# Mutating a nanobody against a Pseudoalteromonas Inovirus Gp2 family protein

The starting design was a 114-residue nanobody (VHH) against an Inovirus Gp2 family protein from Pseudoalteromonas, possibly a single domain of it. All structures and binding outcomes here were computed, not measured.

Target: MPSQLVQKLKDKYGVEVHYQKLSEESYIALEIMNFPSGYYYDIIKATLKQLDVMLCKFSKVLVLRLDLRLEQYSKDNKVVSQFINSIQKKIKNTYGEFAYIWVREQNKADKQHYHIAYFFNGHKIIHPSKVISLIQAGWFKASAGGTLYVPEHCFYQLFINQPNFYDNFKEAVYRLSYLAKCYSKRRVSQSVKNYSSSRLEYNEGS

Starting nanobody: QVQLVESGGGLVQAEGSLRLSCLVSGDAFYVGDMGWYRQAPGKQREFVARISFLGHITYADSVRGRFTISKDNSKKTLYLQMGSLQPEDTAVYYCRLGGDIIYWGQGTQVTVSS

Computed backbone of the complex, before any changes:
Amino acid sequence: MPSQLVQKLKDKYGVEVHYQKLSEESYIALEIMNFPSGYYYDIIKATLKQLDVMLCKFSKVLVLRLDLRLEQYSKDNKVVSQFINSIQKKIKNTYGEFAYIWVREQNKADKQHYHIAYFFNGHKIIHPSKVISLIQAGWFKASAGGTLYVPEHCFYQLFINQPNFYDNFKEAVYRLSYLAKCYSKRRVSQSVKNYSSSRLEYNEGS
Amino acid sequence: QVQLVESGGGLVQAEGSLRLSCLVSGDAFYVGDMGWYRQAPGKQREFVARISFLGHITYADSVRGRFTISKDNSKKTLYLQMGSLQPEDTAVYYCRLGGDIIYWGQGTQVTVSS
């Protein structure tokens, strides 16, 4: 049975099925939000790629969902790029290798904002409160006064060793599908991307 | 709690084929990183093949083109199809689940006679 929060989200945002290929002749069905305005398939795929790489590296992954808000409109994404670059070393030194994906959204009369998901080594981070404080300070500095919004039920712990791992994974994917909604994603120019993600490599094996 | 049980090993002549199976108890099978390793007598355990949640596959150079890793979600089973077997492929083969924390099966013996 899904959690009470997940059921409330499903009541609000509905359910659509994303069929994800795992290997030749093997698929899984993943529930995602069903938005009237549609969603970007590429953002779902990019989000799942971050999870895949992290689960290849770590048996425990913490997924953290945050919103980055600006004081002023910007035509480009330099502020979020500068933020990522400025904080990446600090996060990596404390919590090790991690992944992220951000998406740009803009209300019609207002400043843009960003939805961001982080994927951490869950053995190095039990609860996100300290990393949220770090991110908040970094975003405030990089954005010259911007704010961090912490959504309800902002994190998920995915631990391969626990019986409820797959249920938690499915809930995380459903929650993360919000990043893919088409509504409020508006291209300012041809050179401004709606999203970006980390480029971690898979483990080589031997 | 996750358990891995290998089967399908045995004695086979050189140039022969075998299919190893690894039954996984638990839903980590669906999205866990899985693989095969092997250990010959007097040697360290070595990587053979792995498959990620999204189907990214890596093989050791020594088996590329001869071995195929795959999964069957309905049976929660990981497979290793081994072809063109040679005496140097003789080893105990182990199923593995996980990244930095590793879960191993008990192993299954593969012996390739010349």

Numbering runs sequentially along each chain, without an antibody scheme. CDR1 lay against target I160, F165, Y166 and F169. In CDR2, S52 hydrogen-bonded to target D52, as did the backbones of F53 and L54. In CDR3, D100 bonded to target K57 and S59. Each round mutated the best design so far, the parent sequence, and was compared with it.

## Round 1: F53Y

The call for F53Y in CDR2 was that predicted binding fell sharply. The ring still met target I28 and F169, but the backbone bond to target D52 disappeared. The added hydroxyl probably suited these greasy surroundings poorly.

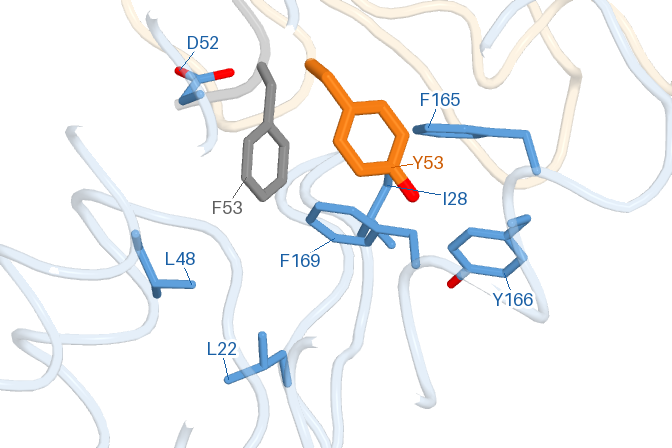
F53Y near target D52 and F169, with the old side chain gray, the new one orange and target residues blue. Dashes in these pictures mark polar contacts in a single prediction; the description keeps to bonds found in a majority of the models.

## Round 2: G32R, H56A, T58D, G99K

With these mutations present, the modelled hold loosened. R32 reached target N161 and K99 bonded to the backbone of target C56, but binder D100 lost its grip on target K57 and F58. D58 also gave up threonine's packing on target E204, possibly through charge repulsion.

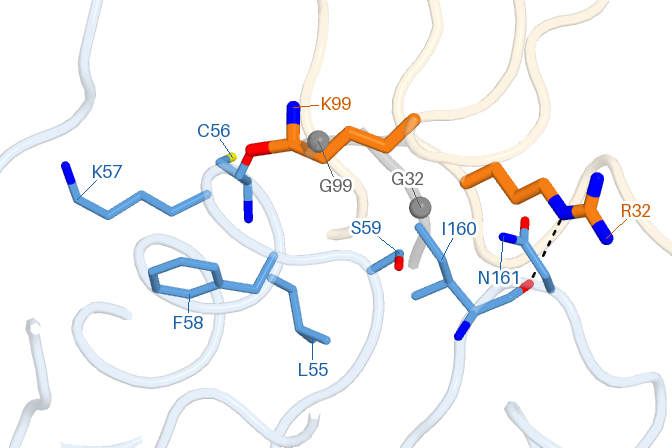
G99K and G32R with target C56, K57 and N161.

## Round 3: S52H

In a word, the prediction for S52H in CDR2 was worse, and by a lot. Serine had bonded to target D52 and rested against target Y202. Histidine gave no reliable pose, perhaps because its ring needed too much room.

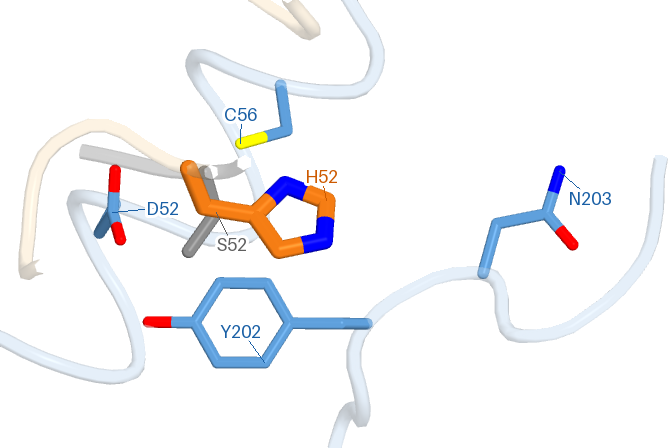
S52H with target D52 and Y202.

## Round 4: F53L, L54Y, G55N, I101F

This variant was expected to bind far more weakly than the parent sequence. It replaced both F53 and L54, hydrophobic CDR2 residues beside target D52, and could not be placed confidently. No single mutation could be blamed.

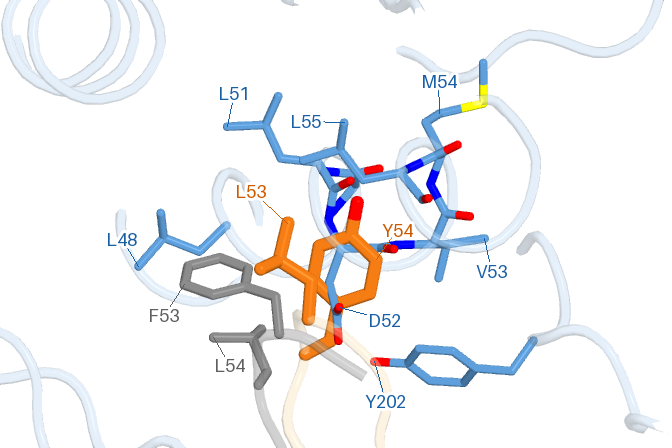
L54Y and F53L laid onto the earlier design's pose, near target L48, D52 and L55.

## Round 5: V31N

For V31N in CDR1, predicted binding went up. Valine had packed against target F165, Y166 and F169, whereas asparagine only brushed target I160. Meanwhile, binder F53 gained target Y166 and framework K71 reached target L22. Removing valine may have let F53 settle into the aromatic patch. V31N joined the parent sequence.

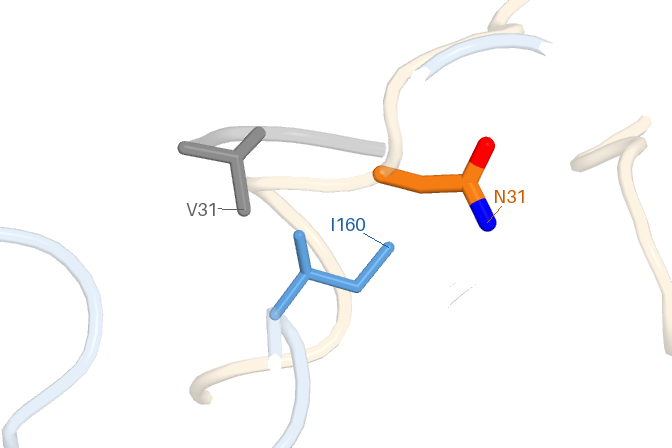
V31N beside target I160, with the old binder laid onto the new pose.

## Round 6: Y30F, G32A, M34I, G98K

These mutations loosened the predicted hold. K98 in CDR3 bonded to the backbone of target C56, but F30 lacked tyrosine's contact with target F165, and binder F53 lost its backbone bond to target D52. The losses apparently outweighed the gains.

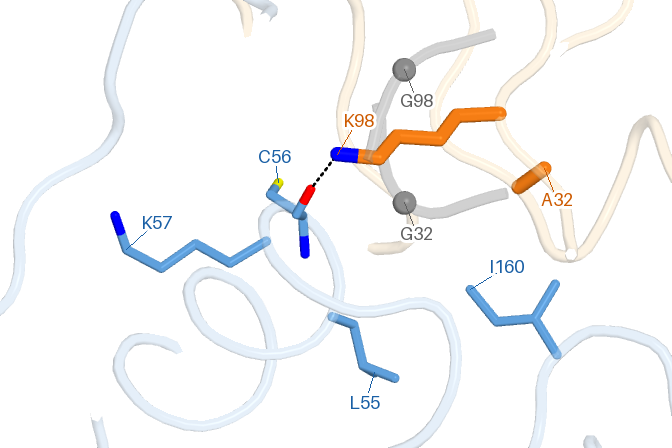
G98K and G32A with target C56 and I160.

## Round 7: G98L

The computed verdict on G98L in CDR3 was worse. Leucine packed against target C56 and F58, where glycine had made no lasting contact. However, the pose shifted, separating binder D100 from target F58 and binder Y30 from target F165. In this parent sequence, the new packing seemed to displace existing contacts.

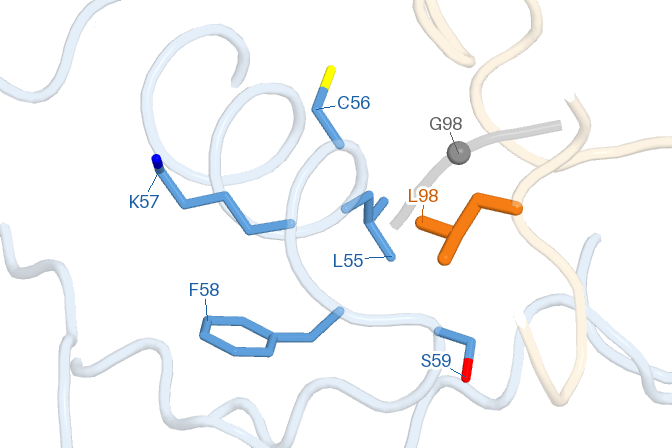
G98L with target C56 and F58.

## Round 8: N31Q, F53I, D100G

Binding of this variant was expected to drop steeply. Q31 bonded to the backbones of target I160 and Q162, but I53 lost phenylalanine's contacts with target D52, Y166 and F169. G100 exchanged aspartate's network around target K57, S59 and H123 for a backbone bond to target N161. Either loss could have been costly.

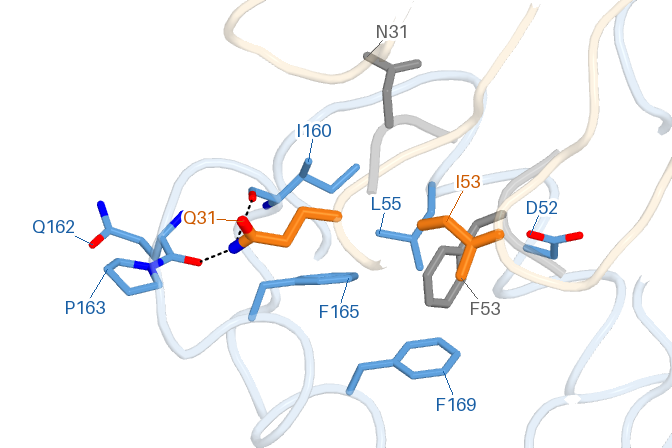
F53I and N31Q with target L55, I160, Q162 and F165.

## Round 9: G99A

The model called binding sharply down for G99A in CDR3. Glycine had grazed target C56 and K57, while alanine barely reached target S59 and N161. The binder shifted, and its F53 lost the backbone bond to target D52. This loop, as it then stood, may have needed glycine's flexibility.

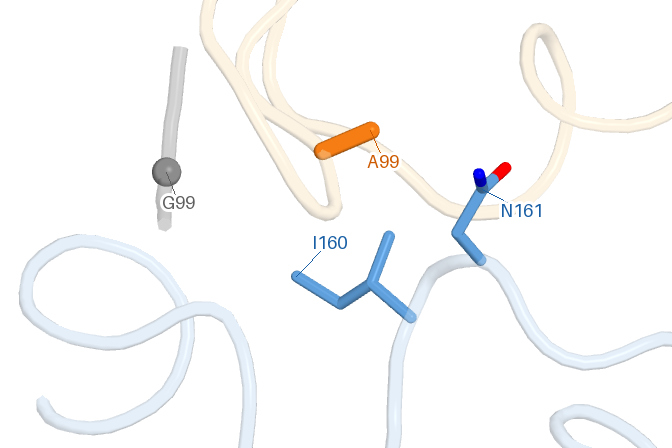
G99A near target I160 and N161, with the old binder laid onto the new pose.

## Round 10: A28N, I51T, G55M, T58Y

With this set, the predicted hold became much looser. Y58 added packing on target Y202, but the pose moved, pulling binder F53 off target Y166 and binder L54 off target Q20. The mutations in CDR2 may have unseated that loop's tip.

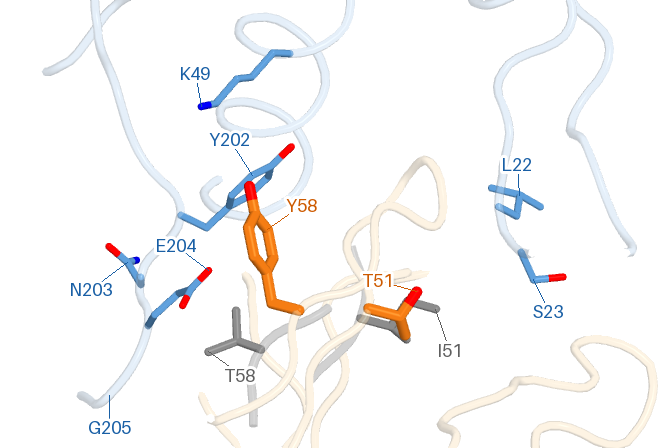
T58Y and I51T with target L22, Y202 and E204.

## Round 11: R50Y, L54T, D100E

The prediction here was much worse, and no trustworthy pose emerged. R50 had bonded to the backbone of target N203, L54 had packed against target L48 and F169, and D100 had held target S59. With all three changed together, the cause stayed unclear.

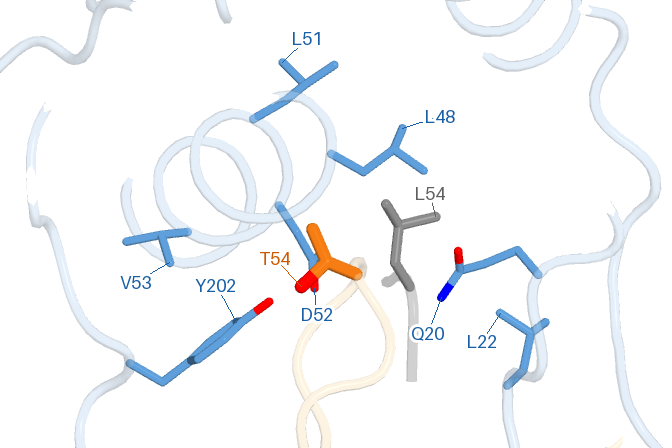
L54T laid onto the earlier design's pose, near target Q20, L48 and D52.

## Round 12: F29N, D33P, G99A, I101G

This variant was expected to bind better than the parent sequence. In a shifted pose, P33 in CDR1 added target L55 to aspartate's contact with target C56, and A99 packed against target C56, K57 and F58. N29 touched the target only lightly, and G101 made no steady contact.

G99A had been unfavorable alone, so its effect apparently depended on its companions. Proline may have suited the nonpolar surface better than aspartate, while G101 may have restored loop flexibility. All four mutations were carried forward.

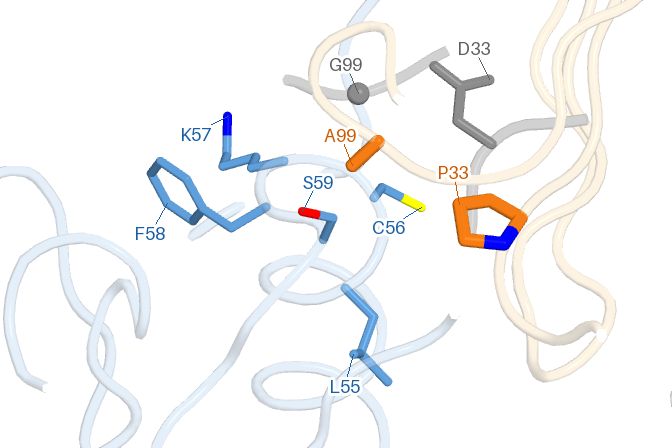
G99A and D33P with target L55, C56, K57 and F58.

## Round 13: I102M

For I102M in CDR3, predicted binding was about flat. Methionine kept isoleucine's packing on target S59 and N161 and added target I160, with no clear benefit. The parent sequence kept isoleucine.

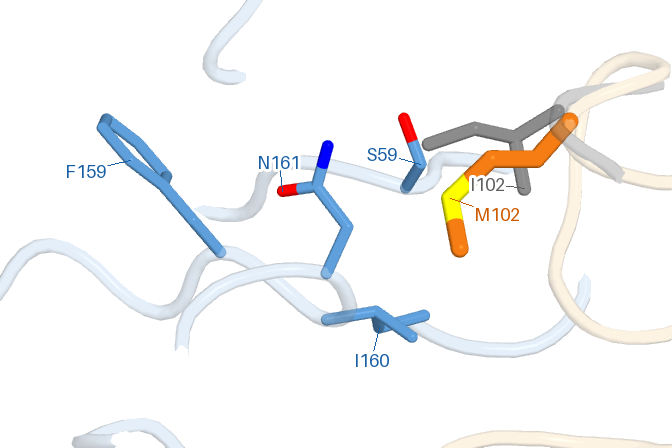
I102M with target S59, I160 and N161.

## Round 14: A28V, G32A, G98L

With these mutations in place, the modelled hold tightened. L98 packed along target C56 through S59, A32 settled onto target I160, and V28 grazed target N161. Binder N29 gained hydrogen bonds to target I160 and N161, although binder R50 lost its bond to target N203.

Unlike in round 7, L98 had P33, A99 and G101 around it, which may have helped it fit. Its own contribution was not isolated. All three mutations entered the parent sequence.

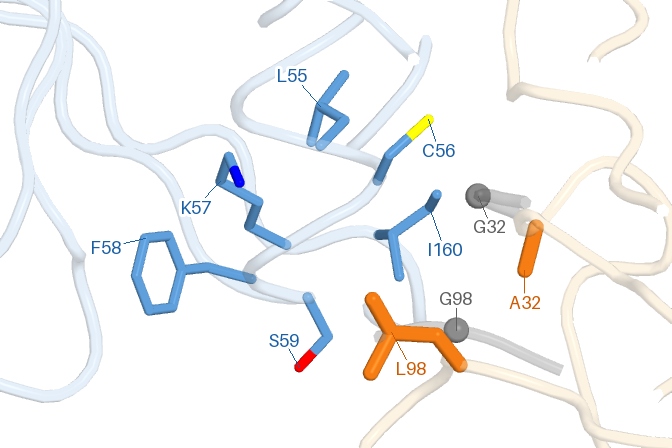
G98L and G32A with target C56, F58, S59 and I160.

## Round 15: L54D

L54D in CDR2 came out far worse in the model, with no dependable pose. Leucine had packed against target L48, D52 and F169. Aspartate probably removed that hydrophobic fit while placing a negative charge beside the acidic target D52.

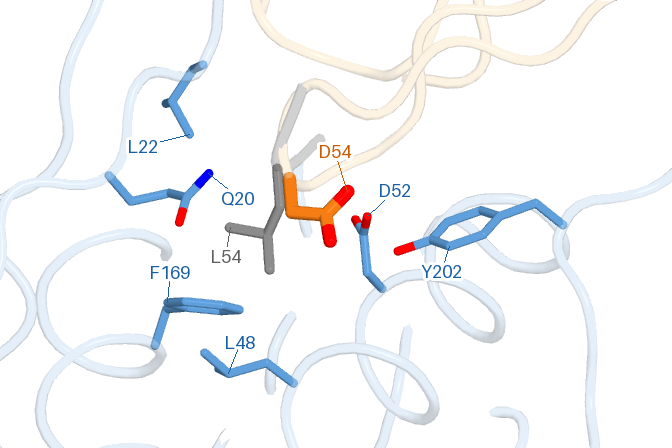
L54D laid onto the earlier design's pose, near target L48, D52 and F169.

## Round 16: N29D, P33A, G55F

Binding was expected to fall well below that of the parent sequence. D29 kept bonds to target N161 and Y166 but lost the one to the backbone of target I160, plausibly because aspartate lacks asparagine's side-chain donor. A33 still touched target C56 and F55 reached target L22, yet binder N31 lost its bond to target S26.

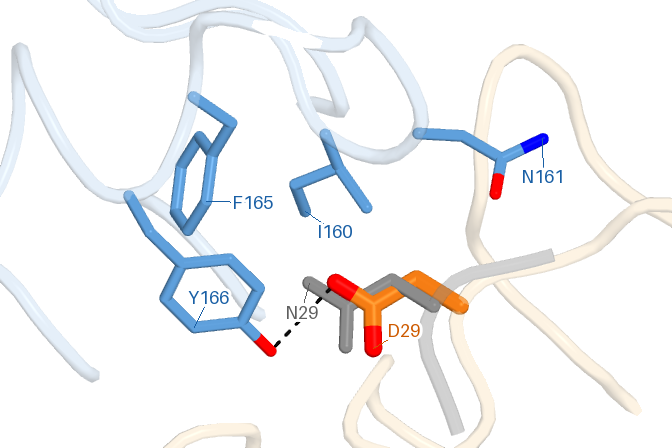
N29D with target I160, N161 and Y166.

## What this target wants

The best design came from round 14. It carried A28V, F29N, V31N, G32A, D33P, G98L, G99A and I101G, had a confidently modelled interface, and was predicted to bind far better than the start.

Final nanobody: QVQLVESGGGLVQAEGSLRLSCLVSGDVNYNAPMGWYRQAPGKQREFVARISFLGHITYADSVRGRFTISKDNSKKTLYLQMGSLQPEDTAVYYCRLLADGIYWGQGTQVTVSS

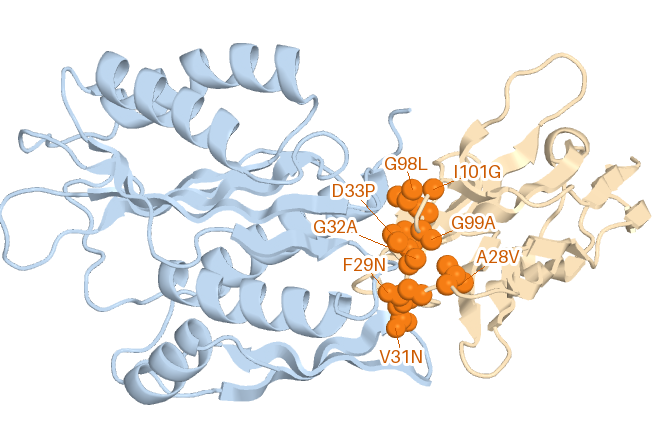
The final complex, with the target pale blue, the binder pale orange and side chains that differ from the start as orange spheres.

The predictions favored an intact CDR2 core: a small hydrogen-bonding S52 facing target D52, a nonpolar aromatic F53 against target F165, Y166 and F169, and a hydrophobic L54 beside target L48. Histidine at 52, tyrosine at 53 and aspartate at 54 were each strongly disfavored on their own.

In CDR1, they favored neutral polar side chains at 29 and 31, where asparagines ended up bonding to target I160, N161, S26 and Y166. Compact, nonpolar A32 and P33 covered target I160 and C56. Farther along the interface, binder R50 formed a salt bridge with target E204.

In CDR3, they favored L98 and A99 along target C56 through S59, but only alongside other mutations, since each lowered predicted binding when tried alone. Added contacts generally did not pay when the CDR2 core lost its own.